# A nanobody against heat shock protein 15

A glutamate projects from a helix of heat shock protein 15, beside strands that mix small, hydrophobic and charged residues. This surface of the protein, from a Gammaproteobacteria bacterium, was the site for a 113-residue nanobody. All structures and binding outcomes described here were computed, not measured.

Target sequence: MRIDRWLWCARFFKSRSAAAEAVRGGHVRVNGQRVKPAHAVKIGDALRCTYAHGNERDVAIVGLPKRRGPPAEAAACYVESAESIERRRRAAEERSARTSFAPPTSGRPDKRTRRLLLKARQRGPLSEP

Starting nanobody: QVQLVESGGGLVQPGRSLRLSCAASGYTISTRWMAWYRQAPGKQRELVASITDVGITNYADSVKGRFTISRDNGKNTVYLQMNSLKPEDTAVYYCNVLFSDYWGQGTQVTVSS

Predicted complex (target, then binder):
Amino acid sequence: MRIDRWLWCARFFKSRSAAAEAVRGGHVRVNGQRVKPAHAVKIGDALRCTYAHGNERDVAIVGLPKRRGPPAEAAACYVESAESIERRRRAAEERSARTSFAPPTSGRPDKRTRRLLLKARQRGPLSEP
Amino acid sequence: QVQLVESGGGLVQPGRSLRLSCAASGYTISTRWMAWYRQAPGKQRELVASITDVGITNYADSVKGRFTISRDNGKNTVYLQMNSLKPEDTAVYYCNVLFSDYWGQGTQVTVSS
Repeated sequence: MRIDRWLWCARFFKSRSAAAEAVRGGHVRVNGQRVKPAHAVKIGDALRCTYAHGNERDVAIVGLPKRRGPPAEAAACYVESAESIERRRRAAEERSARTSFAPPTSGRPDKRTRRLLLKARQRGPLSEP
Repeated sequence: QVQLVESGGGLVQPGRSLRLSCAASGYTISTRWMAWYRQAPGKQRELVASITDVGITNYADSVKGRFTISRDNGKNTVYLQMNSLKPEDTAVYYCNVLFSDYWGQGTQVTVSS
């Protein structure tokens, strides 16, 4: 099973072409190495997916999905490392704490910045809700 | 200061076994994914085996069924049991914290009659 299809089926990306772009761009490593979108993955392969805003997910493949099913089916295809989960949790708490502590002098990014943020959410490995 | 120290390499005849050890210091590996790589002369470094923090293992096709990766988090150590060794297994074997720049110095394994 190609890694770009696996990433799409497991709901790491909204489309297969977005997954392929991320792989070509070096945002996905398999067993520590960059790969091509056509690279075949197997049970036990270790993936690091790097997203916008510095978020990273380290997952081991435990299932090869035959379709892009609902989120519960997608989540059953991998196991995320405890360190990866904790790293993402701490980053989210630090962002929230800085926002809560920041003075209310400016809460609105400019039009260009908002546009870029929306694009990053749509293109990166974790840009999906 | 992070150090990974491999040991257990040597010269052995084909069909024999070796057990490699990788002791980590200055770094706790219990929550980390660990790997063994090897590099033969004139070839690129290749993954041999990996193990997750929860014990999920992965092997190169060339060693599957002959090699076993394991970990002892209490000793902060990773092992590679290498059975049924072949001349093509001759290489320097490196321990690595997967997805990091932390590498051991390597241990030579030579399989020759």

Residues are numbered sequentially along each chain, not by an antibody convention. Each variant was compared with the parent sequence, the best design up to that point.

In the starting complex, the binder's R32 (CDR1) formed a salt bridge with that glutamate, target E83. Binder W33 (CDR1) and F99 (CDR3) lay against the strands, while N58 (CDR2) hydrogen-bonded to target N31, K42 and D45.

## R32→I/I56→T/T57→S

Our model estimated that R32→I/I56→T/T57→S greatly diminished binding, and it found no reliable pose. Isoleucine could not replace the salt bridge to target E83, and threonine offered less hydrophobic surface where I56 had met target A60 and V79. Either loss may have mattered; T57 had only grazed target G44.

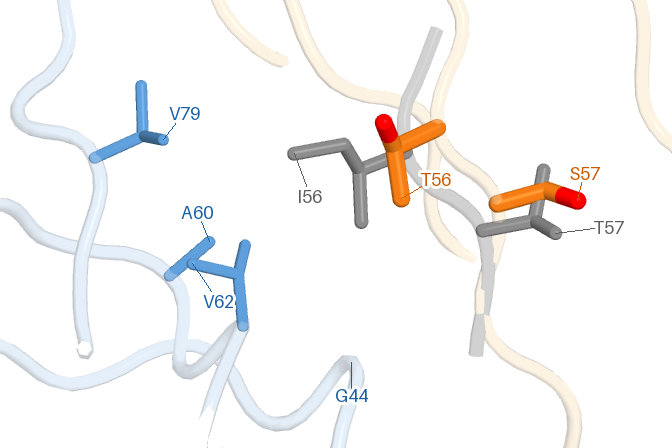
I56→T and T57→S near target G44, A60, V62 and V79, with old side chains gray, new ones orange and target residues blue. Each close-up shows one of several predicted models, with close polar atoms joined by dashes; the description keeps to bonds found in a majority of the models.

## W33→F/N58→L/L98→R

When W33→F/N58→L/L98→R was modeled, the complex was destabilized. F33 kept target V59, A60 and S81 but exchanged A46 and D58 for V79 and E80. L58 traded hydrogen bonds for packing on target I43 and G44, while R98 in CDR3 bonded to target N31 and the G44 backbone. Those new bonds may have been outweighed by lost framework contacts with target N31 and by binder R32 approaching the like charge of target R48.

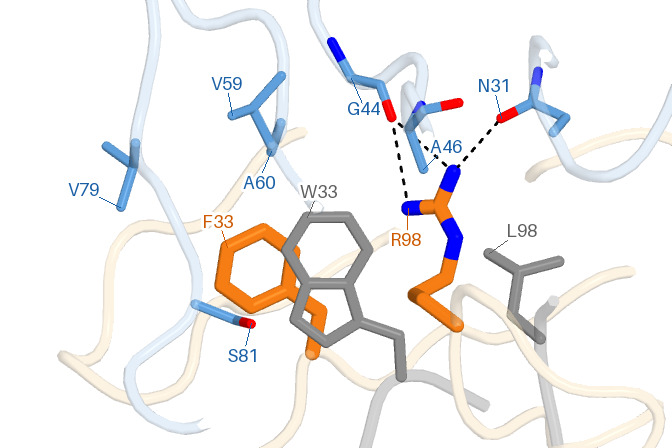
W33→F and L98→R with target N31, G44, A46, V59, A60, V79 and S81.

## T31→N/N58→L/S100→T

With T31→N/N58→L/S100→T, predicted affinity fell. Neither N31 nor T100 of the binder made steady contact, and L58 kept only the packing on target G44. The pose shifted, moving W33 from target A46 and D58 toward V79 and E80. The hydrogen bonds of N58 had apparently been surrendered without compensation.

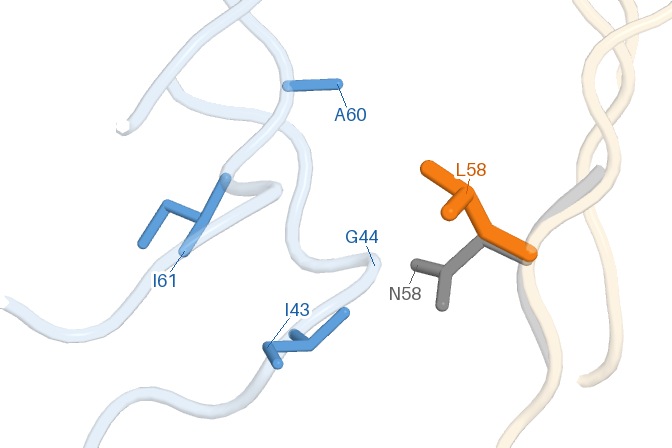
N58→L near target I43, G44, A60 and I61, with the old binder laid onto the new pose.

## D53→S/I56→L/F99→W

D53→S/I56→L/F99→W was estimated to weaken binding sharply, leaving the pose uncertain. F99 had rested on target G32, A46, L47, R48 and D58, where a larger indole may not have fitted. The two CDR2 mutations, one removing a charge near target S81 and A82, could also have contributed.

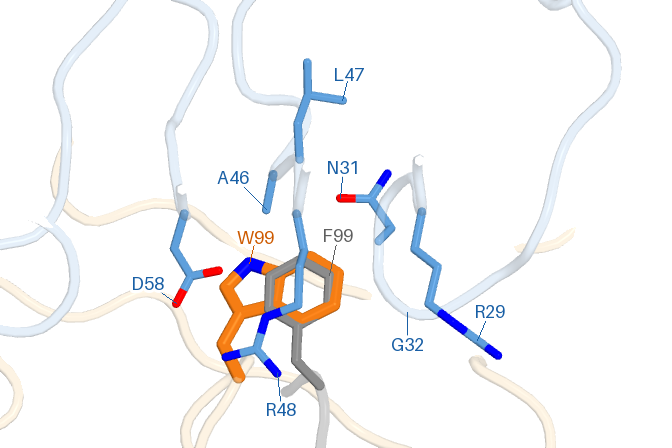
F99→W among target N31, G32, A46, L47, R48 and D58.

## W33→L/T52→N/D53→Y

Modeling W33→L/T52→N/D53→Y destabilized the complex so much that no dependable pose emerged. Leucine lacked the broad, flat face that W33 had spread over target A46, D58, V59, A60 and S81. T52 and D53 had touched the target only lightly, although tyrosine added considerable bulk near target A82.

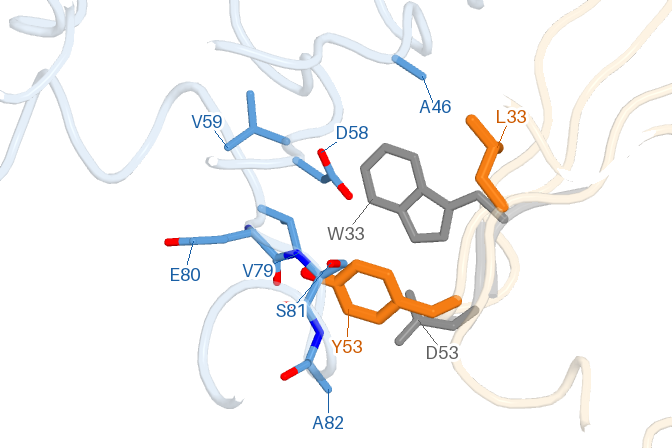
W33→L and D53→Y, laid onto the earlier pose, near target A46, D58, V59, S81 and A82.

## S50→G/D53→P/Y59→W

The CDR2 mutations S50→G/D53→P/Y59→W lowered predicted affinity steeply, with no trustworthy pose. The old contacts explained little: S50 had no steady partner, D53 only slight contacts, and Y59 bonded to target K42 through its backbone. Glycine and proline may instead have altered the shape of the loop.

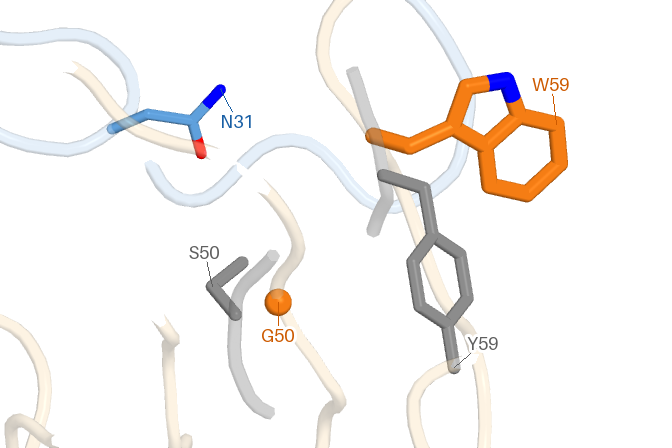
Y59→W and S50→G, shown with target N31.

## R32→K/W33→F/I56→L

Our model estimated that R32→K/W33→F/I56→L boosted binding. Lysine preserved the salt bridge to target E83, and phenylalanine covered the same target residues as tryptophan had. L56 only brushed target A60, I61 and V62.

The new contacts lay nearby, where binder T31 packed on target A82 and E83 and formed a backbone-to-backbone hydrogen bond with E83. Smaller side chains may have let CDR1 settle against the helix, although no single mutation could be credited. This variant became the parent sequence.

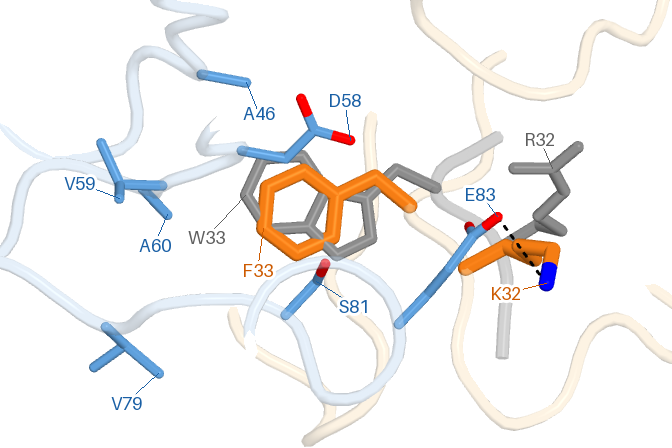
W33→F and R32→K with target A46, D58, V59, A60, S81 and E83.

## N58→L/L98→R/S100→T

When N58→L/L98→R/S100→T was modeled on the new parent, the complex was destabilized. L58 met target I43 but lost the hydrogen bond to K42. R98 bonded to target N31 and the G44 backbone and packed on A46, while T100 made no steady contact. As the pose shifted, binder F33 left target A46, and binder T31 lost target A82 and exchanged its backbone-to-backbone bond for another hydrogen bond to E83. These losses may have offset the arginine's contacts.

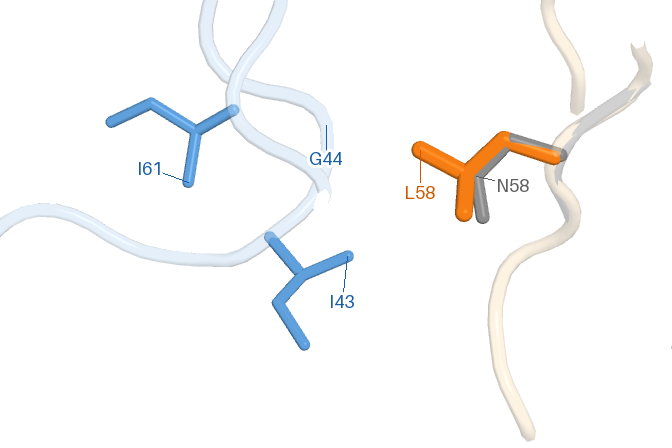
N58→L near target I43, G44 and I61, with the old binder laid onto the new pose.

## F33→N/T57→G/N58→L

With F33→N/T57→G/N58→L, predicted affinity dropped sharply and the binder could not be placed with confidence. A small polar amide was probably a poor substitute for the ring lying across target A46, V59 and A60. The CDR2 mutations also removed the side chain that had bonded to target K42 and loosened the adjacent backbone.

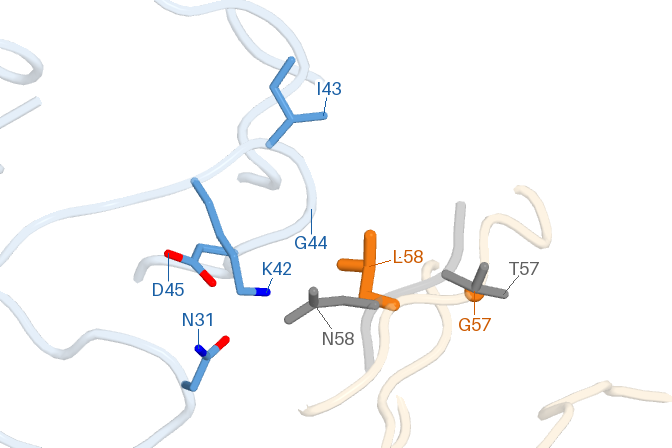
N58→L and T57→G, laid onto the earlier pose, near target K42, I43, G44 and D45.

## S50→E/D53→L/Y59→H

S50→E/D53→L/Y59→H was estimated to diminish binding greatly. E50 bonded to the backbone of target A46 but brought its negative charge close to target D45. L53 still packed on target S81, yet could not reproduce the hydrogen bond that D53 made to the A82 backbone in the parent. H59 had no steady partner, and binder T31 lost its hold on the helix. Charge repulsion and weaker helix contacts were both plausible causes.

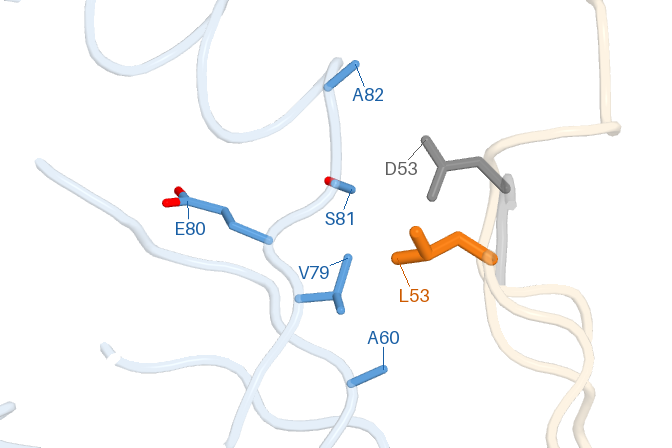
D53→L near target A60, V79, E80, S81 and A82.

## Y27→H/D53→I/L98→R

When Y27→H/D53→I/L98→R was modeled, the complex was severely destabilized and its pose became doubtful. Y27 and L98 had made only glancing contacts, and arginine at 98 had been accommodated in earlier poses. Suspicion therefore fell on I53, whose side chain could not bond to the backbone of target A82, though its effect was not isolated.

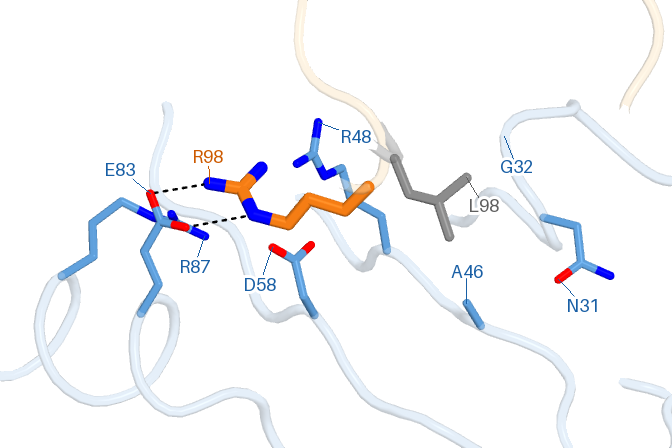
L98→R with target N31, G32, A46, R48 and D58.

## T57→G/N58→L/L98→R

T57→G/N58→L/L98→R raised the predicted affinity. The pose shifted, with L58 packing on target G44 and V62. R98 packed on target A46 and donated hydrogen bonds to N31 and the G44 backbone, a role suited to its long, polar-tipped side chain. Binder F99 gained target V59, while binder T31 lost its helix contacts.

G57 made no steady contact itself. Because the same L58 and R98 had fared worse alongside T57 and T100, glycine may have allowed CDR2 to seat the leucine against target V62. That comparison involved two differences, so the explanation remained tentative. All three mutations were carried into the parent sequence.

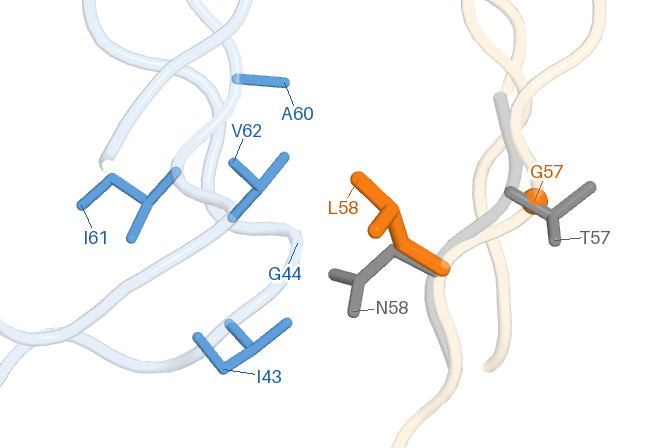
N58→L and T57→G near target I43, G44, A60, I61 and V62, with the old binder laid onto the new pose.

## D53→T/L56→K/F99→Y

Our model estimated that D53→T/L56→K/F99→Y greatly diminished binding, and it gave no credible pose. Threonine replaced the aspartate bonded to the backbone of target A82, and lysine put a charge near hydrophobic target V62 and V79. Tyrosine added a hydroxyl to a ring packed on target A46, R48, D58 and V59. Any of these could have been responsible.

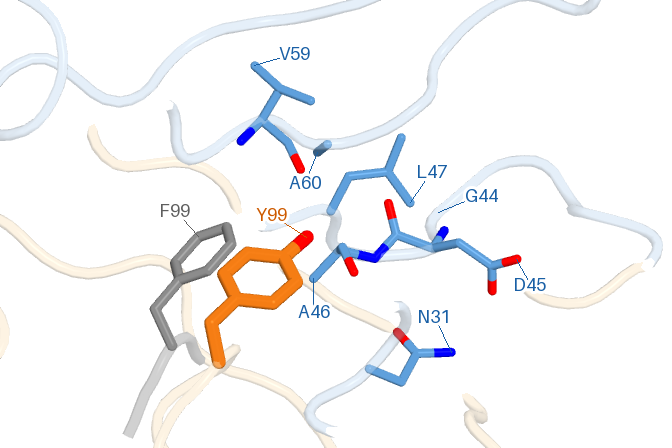
F99→Y, laid onto the earlier pose, near target N31, A46, L47, V59 and A60.

## L58→F/R98→Q/F99→M

When L58→F/R98→Q/F99→M was modeled, the complex was destabilized. F58 retained target G44 and V62 and added I43, while M99 packed on target A46, L47, R48 and D58 and bonded to R48 through its backbone. The shorter Q98, however, only skimmed target N31 and A46. Losing the arginine's hydrogen bonds may have cost more than was recovered, even with binder T31 back on the helix.

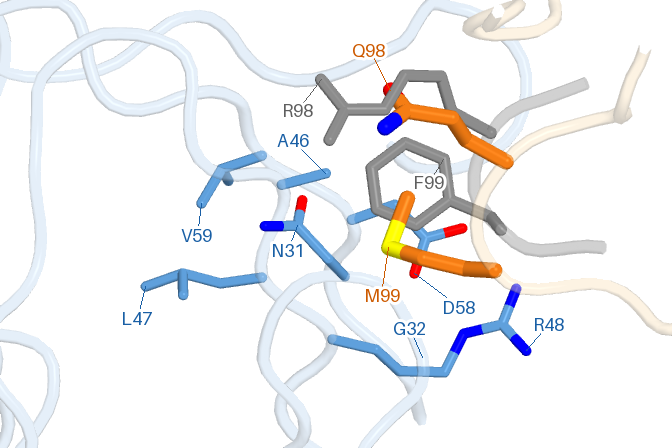
F99→M and R98→Q with target N31, G32, A46, L47, R48, D58 and V59.

## F33→S/G57→T/R98→G

With F33→S/G57→T/R98→G, predicted affinity fell steeply and no convincing pose remained. The variant removed both the ring resting on target A60 and S81 and the side chain bonded to target N31 and G44, while restricting the CDR2 backbone again. Together these changes probably left too little to position the binder.

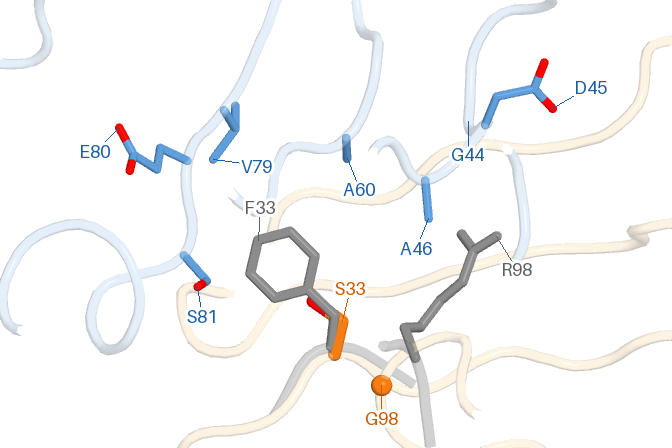
R98→G and F33→S, laid onto the earlier pose, near target G44, A46, A60 and S81.

## What the target wants from a binder

The best design overall carried R32→K/W33→F/I56→L/T57→G/N58→L/L98→R. It was predicted to bind far better than the starting nanobody, with a confidently modeled interface.

Final nanobody: QVQLVESGGGLVQPGRSLRLSCAASGYTISTKFMAWYRQAPGKQRELVASITDVGLGLYADSVKGRFTISRDNGKNTVYLQMNSLKPEDTAVYYCNVRFSDYWGQGTQVTVSS

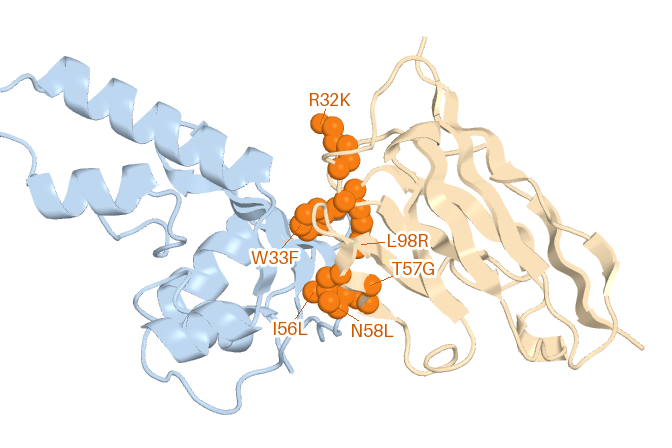
The whole final complex, with the target pale blue, the binder pale orange and side chains that differ from the start as orange spheres.

At the target's helix, the predictions favored a positive charge at binder position 32, facing E83, and aspartate at binder position 53, bonded to the A82 backbone. On the strands, they favored phenylalanine at binder position 33, over target A60 and S81, and at 99, over target A46, R48, D58 and V59. Around target G44, they favored leucine at binder position 58, reaching target V62, and arginine at 98, bonding to target N31 and the G44 backbone. That pair improved the design only in the company of glycine at 57.

The predictions disfavored variants with a nonaromatic residue at binder position 33, a larger or hydroxylated ring at 99, any tested replacement of D53, or a negative charge near target D45. Since every variant combined several mutations, these preferences were inferences from combinations, and the value of a side chain appeared to depend on the pose its neighbors allowed.